Designing a nanobody against a pike cystatin

The target is a cystatin domain-containing protein from Esox lucius, the northern pike.

Target sequence: MILDWKIAVSLLVMISNMLCAAQPGAPHDANMHDHDVQEALRYAVFEHNKETNDNYRLLVKVVKAQKQVVSGTLYIFTVKMVKAGCNIGDQNTICRILGSSVIAEPYLCTFDVWTQPWLNKIDFKSECKE

Starting nanobody, numbered sequentially rather than by an antibody scheme: EVQLVESGGGLVQPGGSLRLSCAASGRDFELVIMGWFRQAPGKGRELVASIDAVTGDTYYPDSVEGRFTISRDNAKRMVYLQMNSLRAEDTAVYYCAALVLTDSNRLKNYWGQGTQVTVSS

A model of the two together, with the target as the first chain:
């Protein structure tokens, strides 16, 4: 069962304001040089490739990266992806988009990665346009 | 438009080393992947190294793994291929290639003109 993380985050913020008069953190820009941000992005790209389960999906640009302190850490990436002309898991390891004569147009995605390390829990959600 | 210009080719003895350079020039683009291909006479063009400009991940085929190293200098828009322990079979024209994202949200591949590498006694 996949929870809607945006609804869950909103509810947690409201509960926190009621219970302890403390304000939870707002999303803020993430530093792409930080190891945890890079690991979250790698996880998101891997999970996106797994959920599409067709042609290889290449990350071409990180448009925006954000972090938010919630119950754990929520990483939010706005990225441009492209569908390569080869299949995931193809035994032909020479599937390269570099030098290819046929390249699909980039598409925009938002990747949410929610980590709760004390629970060994990591959740992924994507929303892609086109 | 993007232009790629290779340099650093030449004649070298077996076991020797060469460093190829590729300069990318132009405006209104972002590098996505850069790499090096080679083509020996009578053979197809093959990838010998690539570097993902977004993640930094590199790739090498088995034929050059451990001998060739790709690196980049983003400030100078340069990519380098360090070639060590060169062999006769490395003789080829080496081409720089780049996949870029243009400001019109299109992905395009560009090629350099090539630089000759000859490994001979």
């Amino acid at each position: 069962m996949i929870l809607d993380w945006k609804i869950a985050v909103s509810l947690l913020v409201m509960i926190s304001n009621m219970l302890c008069a403390a304000q939870p953190g707002a999303p803020h820009d993430a530093n792409m040089h930080d190891h945890d941000v890079q690991e979250a992005l790698r996880y998101a790209v891997f999970e996106h490739n797994k959920e599409t389960n067709d042609n290889y999906r290449l990350l071409v640009k990180v448009v925006k990266a954000q972090k938010q302190v919630v119950s754990g850490t929520l990483y939010i990436f706005t990225v441009k992806m492209v569908k390569a002309g080869c299949n995931i898991g193809d035994q032909n390891t020479i599937c390269r988009i570099l030098g290819s004569s046929v390249i699909a147009e980039p598409y925009l995605c938002t990747f949410d990665v929610w980590t709760q390390p004390w629970l060994n829990k990591i959740d992924f959600k994507s929303e892609c346009k086109e | 438009e993007v232009q790629l210009v290779e340099s650093g080719g030449g004649l070298v003895q077996p076991g020797g080393s060469l460093r190829l350079s590729c300069a990318a020039s132009g405006r209104d683009f972002e590098l996505v992947i850069m790499g090096w291909f080679r083509q020996a006479p009578g053979k197809g063009r093959e990838l010998v190294a690539s570097i993902d400009a977004v993640t930094g991940d590199t790739y090498y085929p088995d034929s050059v793994e451990g001998r060739f190293t790709i690196s980049r200098d983003n400030a100078k828009r340069m990519v380098y291929l360090q070639m060590n322990s060169l062999r006769a079979e490395d003789t080829a024209v080496y081409y720089c290639a780049a996949l870029v994202l243009t400001d019109s949200n299109r992905l395009k591949n560009y090629w350099g003109q090539g630089t000759q590498v000859t490994v001979s006694s």

Every structure and every effect on binding here is a computed prediction, not a measurement.

What happens when the binder changes E to D at position 30 in CDR1 and V to I at position 54 in CDR2?

Result: The design ranks better and becomes the reference, carrying both mutations forward. D30 keeps the salt bridge to target K61, and the larger I54 reaches target V60 as well as L59. Binder R106 loses its salt bridge to target E105. The added hydrophobic contact may help, but neither mutation is tested alone.

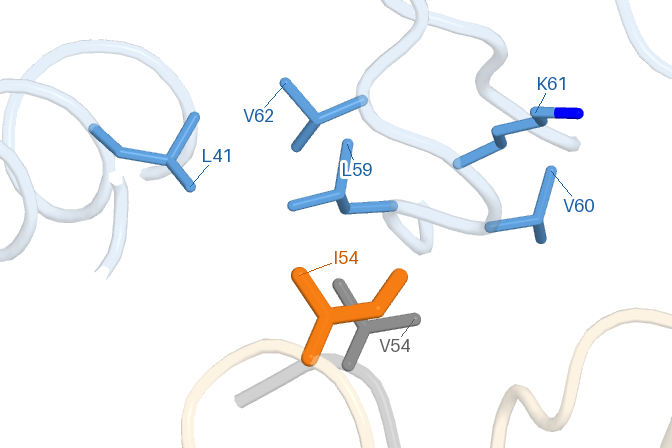
V to I at position 54 near target L59 and V60, with the old side chain gray, the new one orange and target residues blue. Each close-up shows one of several predicted models, with close polar atoms joined by dashes; only those that persist from model to model count as bonds in the text.

How does CDR3 take A to D at position 97 and L to A at position 101?

Result: Predicted binding is far worse. Binder A97 rested against target L98, a contact the charged aspartate does not hold. Binder L101 lay against target K61, whereas alanine only grazes V60. Both losses of nonpolar contact could contribute.

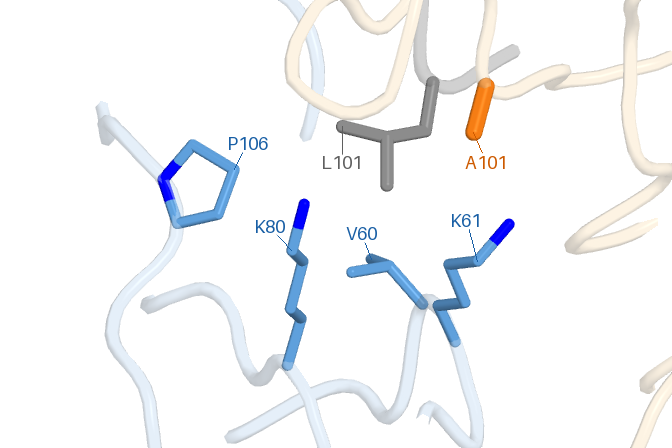
L to A at position 101, with target V60 and K61.

What about D to R at position 30, Y to A at position 59 in CDR2 and L to F at position 99 in CDR3?

Result: This ranks far below the reference. Binder F99 adds target L58 and I103 to its I97 contact, and position 59 has no stable partner either way. R30, however, replaces the salt bridge with a positive charge beside target K61, making repulsion a plausible cause.

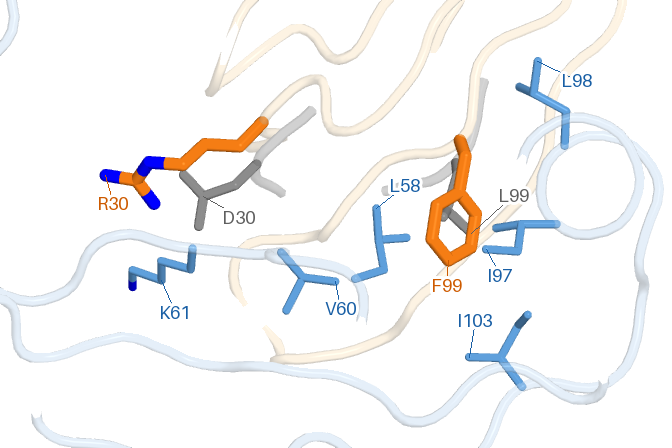
L to F at position 99 and D to R at position 30, with target L58, K61, I97 and I103.

What follows from Y to K at position 59, A to T at position 97 and, also in CDR3, N to Y at position 109?

Result: The ranking is about the same, and the reference stays. Binder N109 hydrogen-bonded to the backbone of target loop residues I97, G99 and S100; tyrosine keeps only a contact with L98. Binder T97 loses target L98, and K59 finds no partner. The contacts do not explain why these losses cost so little.

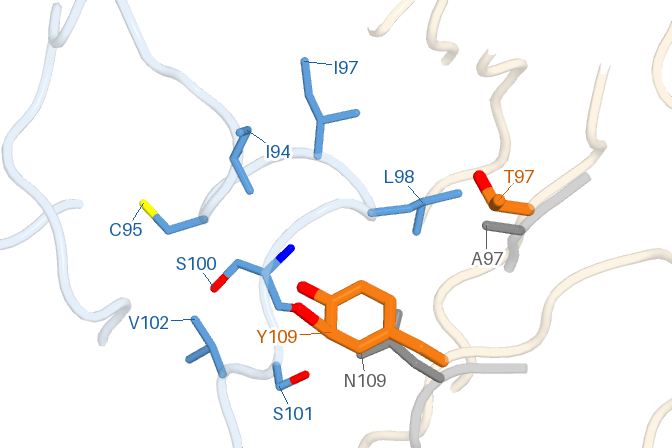
N to Y at position 109 and A to T at position 97, with target I97, L98 and S100.

Suppose the binder takes D to E at position 30, I to V at position 54 and N to A at position 109?

Result: It is predicted to bind worse. E30 keeps its salt bridge, V54 loses target V60, and alanine cannot make the side-chain hydrogen bonds of N109. Since this also undoes the first round, the drop cannot be pinned on position 109.

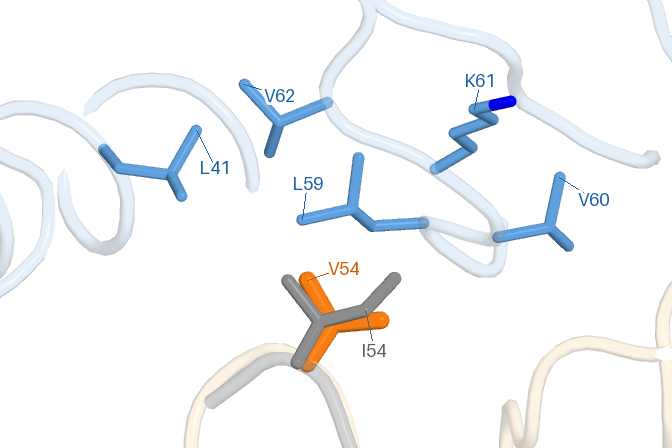
I to V at position 54, with target L59 and V60.

How does the design fare with D to L at position 57 in CDR2, plus A to K at position 98 and L to F at position 107 in CDR3?

Result: It ranks far worse, and the binder settles in a different orientation. L57 trades a salt bridge with target R42 for contact with target Y56, and K98 holds no partner. F107 adds target I97 to V60 and V82, but binder D30 leaves target K61. Losing both salt bridges may outweigh the new contacts.

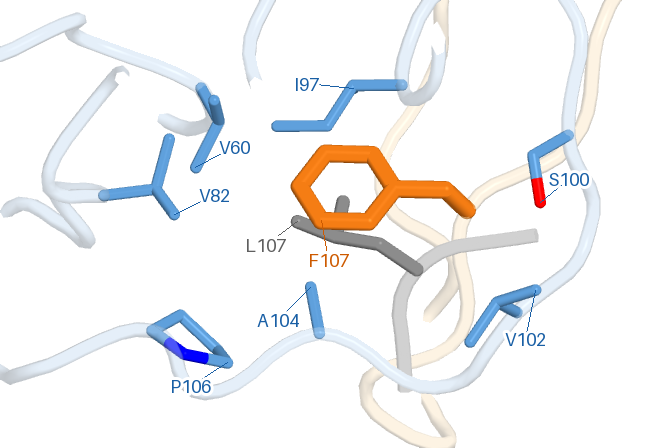
L to F at position 107, with target V60, V82 and I97.

What comes of D to T at position 30, Y to H at position 59 and L to W at position 107?

Result: The ranking is far worse, and the binder cannot be placed reliably enough to read contacts. Threonine lacks the charge that paired with target K61, and tryptophan may be too bulky for the spot against target V60 and V82, but both explanations are tentative.

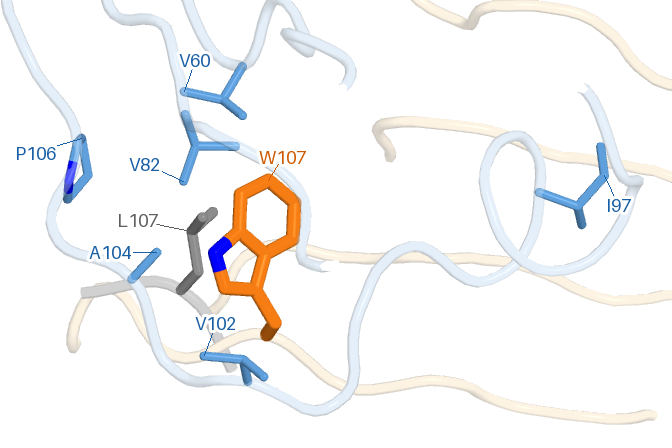
L to W at position 107, with target V60 and V82.

What is the effect of G to R at position 35 in CDR1, A to V at position 97 and L to S at position 101?

Result: Binding is predicted to be far worse. Binder R35 hydrogen-bonds to the backbone of target I97, but the binder moves, and its positions 33, 37 and 97 all lose target L98. Small, polar S101 gives up target K61. One new hydrogen bond apparently cannot replace this much nonpolar contact.

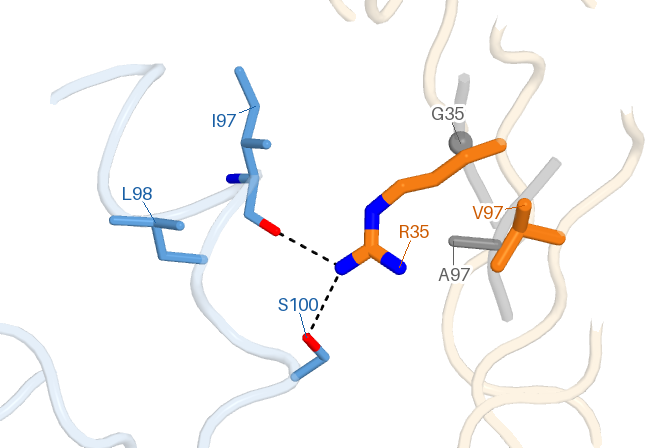
G to R at position 35 and A to V at position 97, with target I97 and L98.

And N to D at position 105 with R to K at position 106, both in CDR3?

Result: The design ranks level with the reference and is not kept. Binder D105 turns a hydrogen bond with target K80 into a salt bridge, while K106 only brushes target E105. An exposed ion pair may gain little over a hydrogen bond, since water competes for both charges.

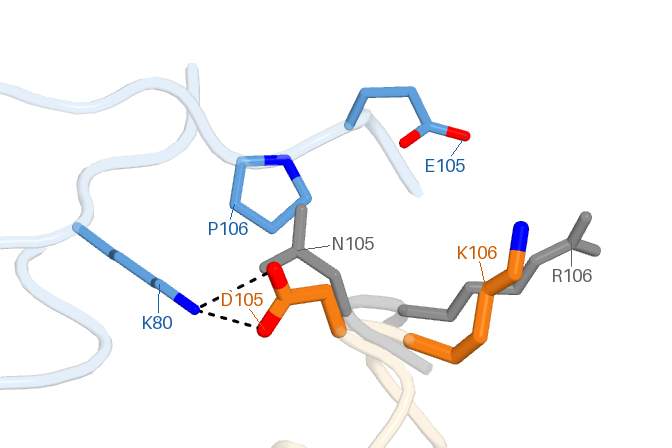
N to D at position 105 and R to K at position 106, with target K80 and E105.

What if N to D at position 105 comes with L to Y at position 99?

Result: Predicted binding is essentially unchanged. D105 again pairs with target K80. Binder Y99 exchanges target I97 for L58, L98 and V102, while binder N109 loses its hydrogen bonds to target G99 and S100. The gains and losses may cancel.

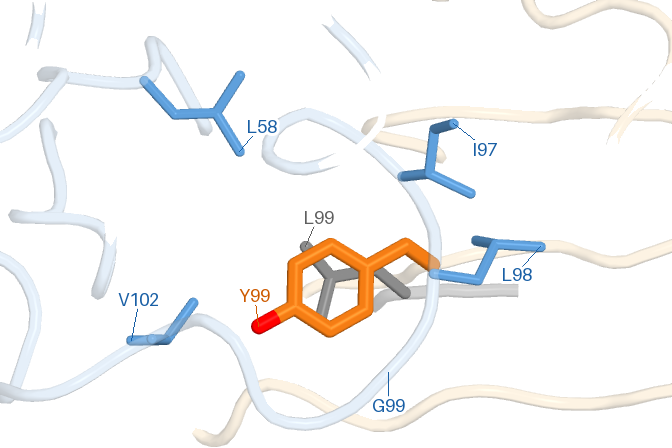
L to Y at position 99, with target L58, I97, L98 and V102.

Where do G to W at position 35, I to L at position 54 and A to Y at position 98 lead?

Result: The ranking holds about steady, although the binder repositions. L54 keeps target L59 and V60, and Y98 has no stable partner. W35 meets target R96 and G99, and binder F37 and L47 reach target I97, perhaps making up for lost contacts with target L98.

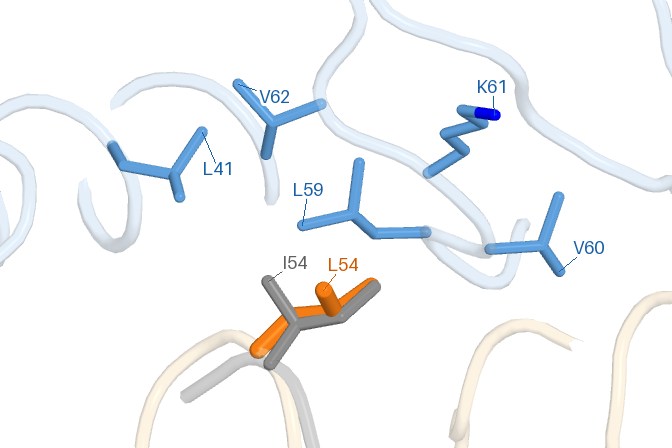
I to L at position 54, with target L59 and V60.

How does I to V at position 54 do alongside R to K at position 106?

Result: It ranks about the same. Binder V54 loses target V60, but binder L101 picks it up, and K106 hardly meets the target. Isoleucine at 54 therefore seems dispensable here, which cautions against crediting it alone for the first round.

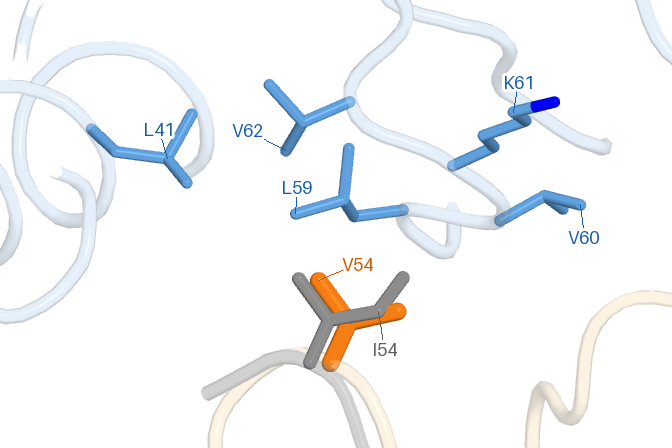
I to V at position 54, with target L59 and V60.

What do Y to H at position 59 and L to P at position 99 do?

Result: The design is predicted to bind far worse. Binder H59 gains target I94, and P99 touches target L98 instead of I97. Farther off, the salt bridge from binder D30 to target K61 disappears. Proline restricts the backbone and may reshape CDR3, though its effect is not isolated.

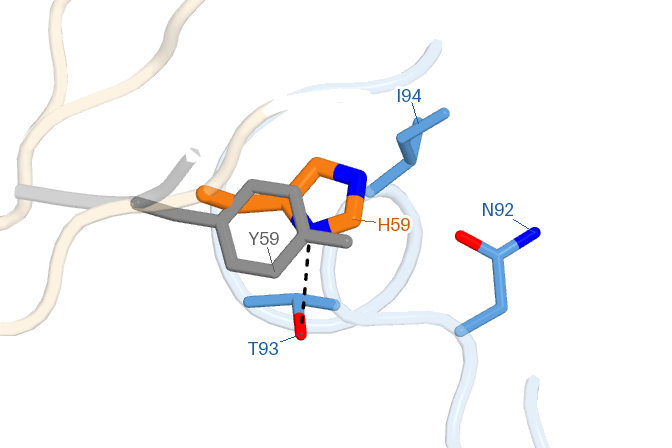
Y to H at position 59, with target N92, T93 and I94.

What about D to R at position 57 and L to D at position 99?

Result: This one ranks worse. Binder R57 puts a like charge beside target R42, where a salt bridge used to be. D99 leaves target I97 and sets a charge against hydrophobic L98, while binder N109 loses hydrogen bonds. Either mismatch could account for the decline.

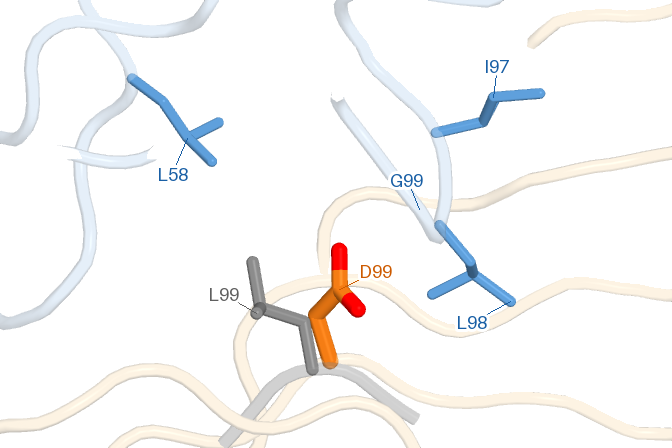
L to D at position 99, with target I97 and L98.

How does CDR3 handle L to F at position 99, L to F at position 107 and N to I at position 109?

Result: The ranking drops far below the reference. Binder F99 moves from target I97 to I94, F107 keeps target V60 and V82, and I109 loses hold of the target loop altogether. All three designs with an aromatic at 107 rank far worse, which suggests a size limit, though each carries other mutations.

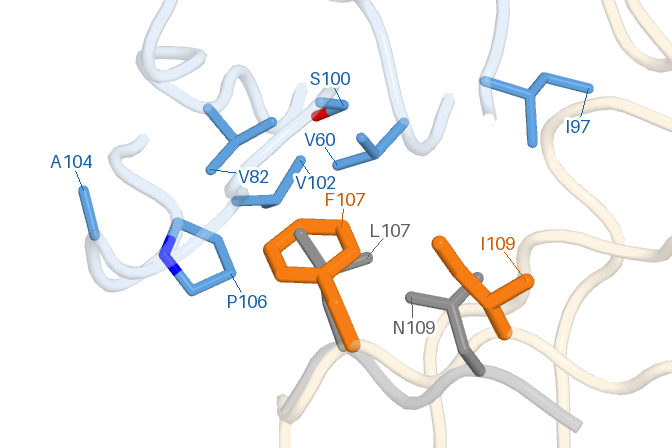
L to F at position 107 and N to I at position 109, with target V60, V82, I97 and S100.

What happens with I to V at position 54 and L to P at position 101?

Result: Predicted binding is much worse. Binder V54 touches target L41 and L59, while P101 loses target K61 and only skims V60. Valine at 54 was tolerated earlier, so proline is the likelier cause. Alanine and serine at 101 also accompanied large drops, suggesting that leucine's reach matters.

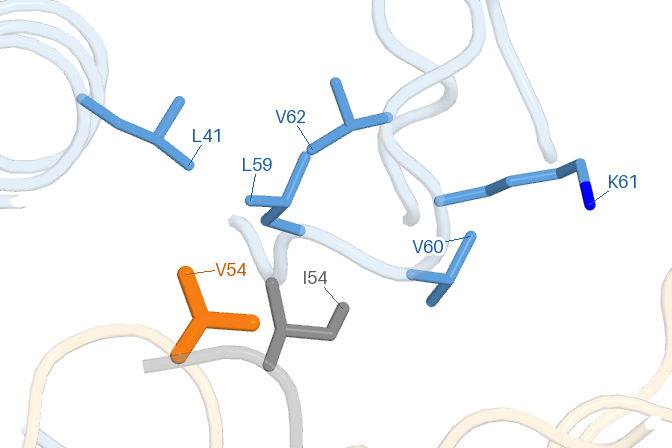
I to V at position 54, with target L41, L59 and V60.

What follows from I to M at position 33 in CDR1, G to N at position 35 and D to L at position 57?

Result: The design ranks worse, with the binder displaced. M33 keeps target L58 but swaps L98 for I97, which N35 just grazes. L57 loses the salt bridge to target R42. Every replacement of binder D57 has come with a decline, consistent with that charge pair being useful.

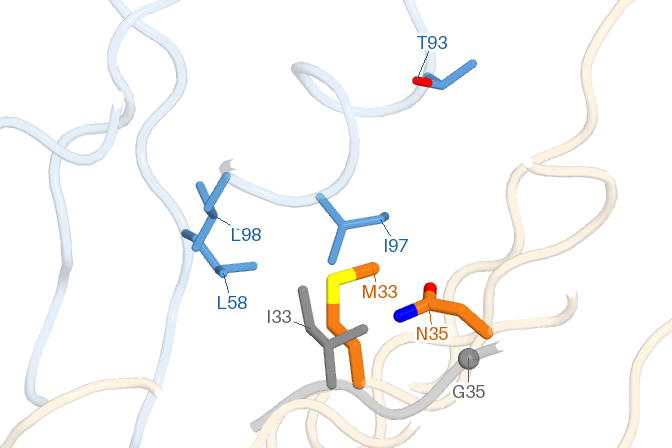
I to M at position 33 and G to N at position 35, with target L58, I97 and L98.

How does the binder respond to I to V at position 33 plus, in CDR2, D to T at position 52 and T to L at position 55?

Result: It ranks better and becomes the reference. V33 keeps target L58 and L98, and position 52 remains in slight contact with L58. L55 retains the backbone hydrogen bond to target R42 and now nestles against Q38, L41, R42 and L59, where helix meets strand. Binder I54 moves from target V60 to K61 and V62. The added nonpolar contact at 55 is the likeliest explanation, though the three mutations are not separated.

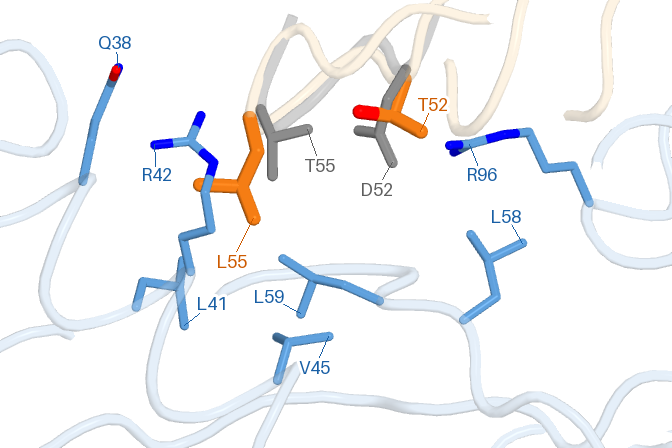
T to L at position 55 and D to T at position 52, with target Q38, L41, R42, L58 and L59.

That design is the best overall, ranking far better than the start with a confidently predicted interface. It carries D30, V33, T52, I54 and L55.

Final sequence: EVQLVESGGGLVQPGGSLRLSCAASGRDFDLVVMGWFRQAPGKGRELVASITAILGDTYYPDSVEGRFTISRDNAKRMVYLQMNSLRAEDTAVYYCAALVLTDSNRLKNYWGQGTQVTVSS

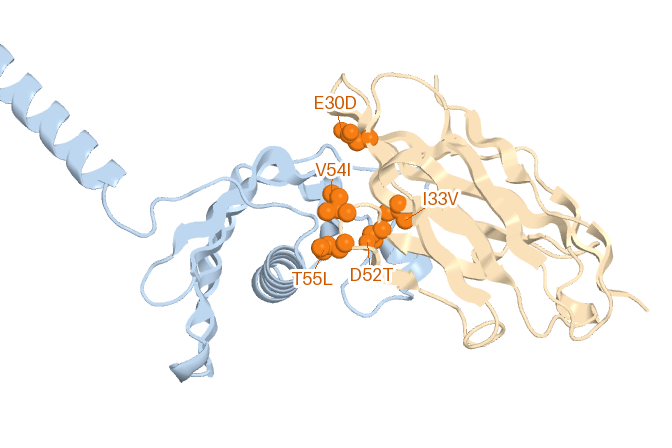
The final complex, with the target pale blue, the binder pale orange and side chains that differ from the start as orange spheres.

What, then, does this target want from a binder?

The predictions favor aliphatic side chains along the target strand from L58 to V62: binder V32, V33, I54, L101 and L107, with L55 reaching across to the helix. They also favor acidic residues at binder positions 30 and 57, facing target K61 and R42. Target K80 accepts either asparagine or aspartate at binder position 105.

Binder F37, A97, L99, N109 and W111 hold the target loop from I97 to S100. There is some latitude here, as designs with tyrosine at 99 or 109 keep their rank.

Although most evidence comes from combined mutations, the predictions argue against positive charge at binder positions 30 and 57, short side chains at 101, aromatics at 107, aspartate at 97 or 99, and proline at 99 or 101.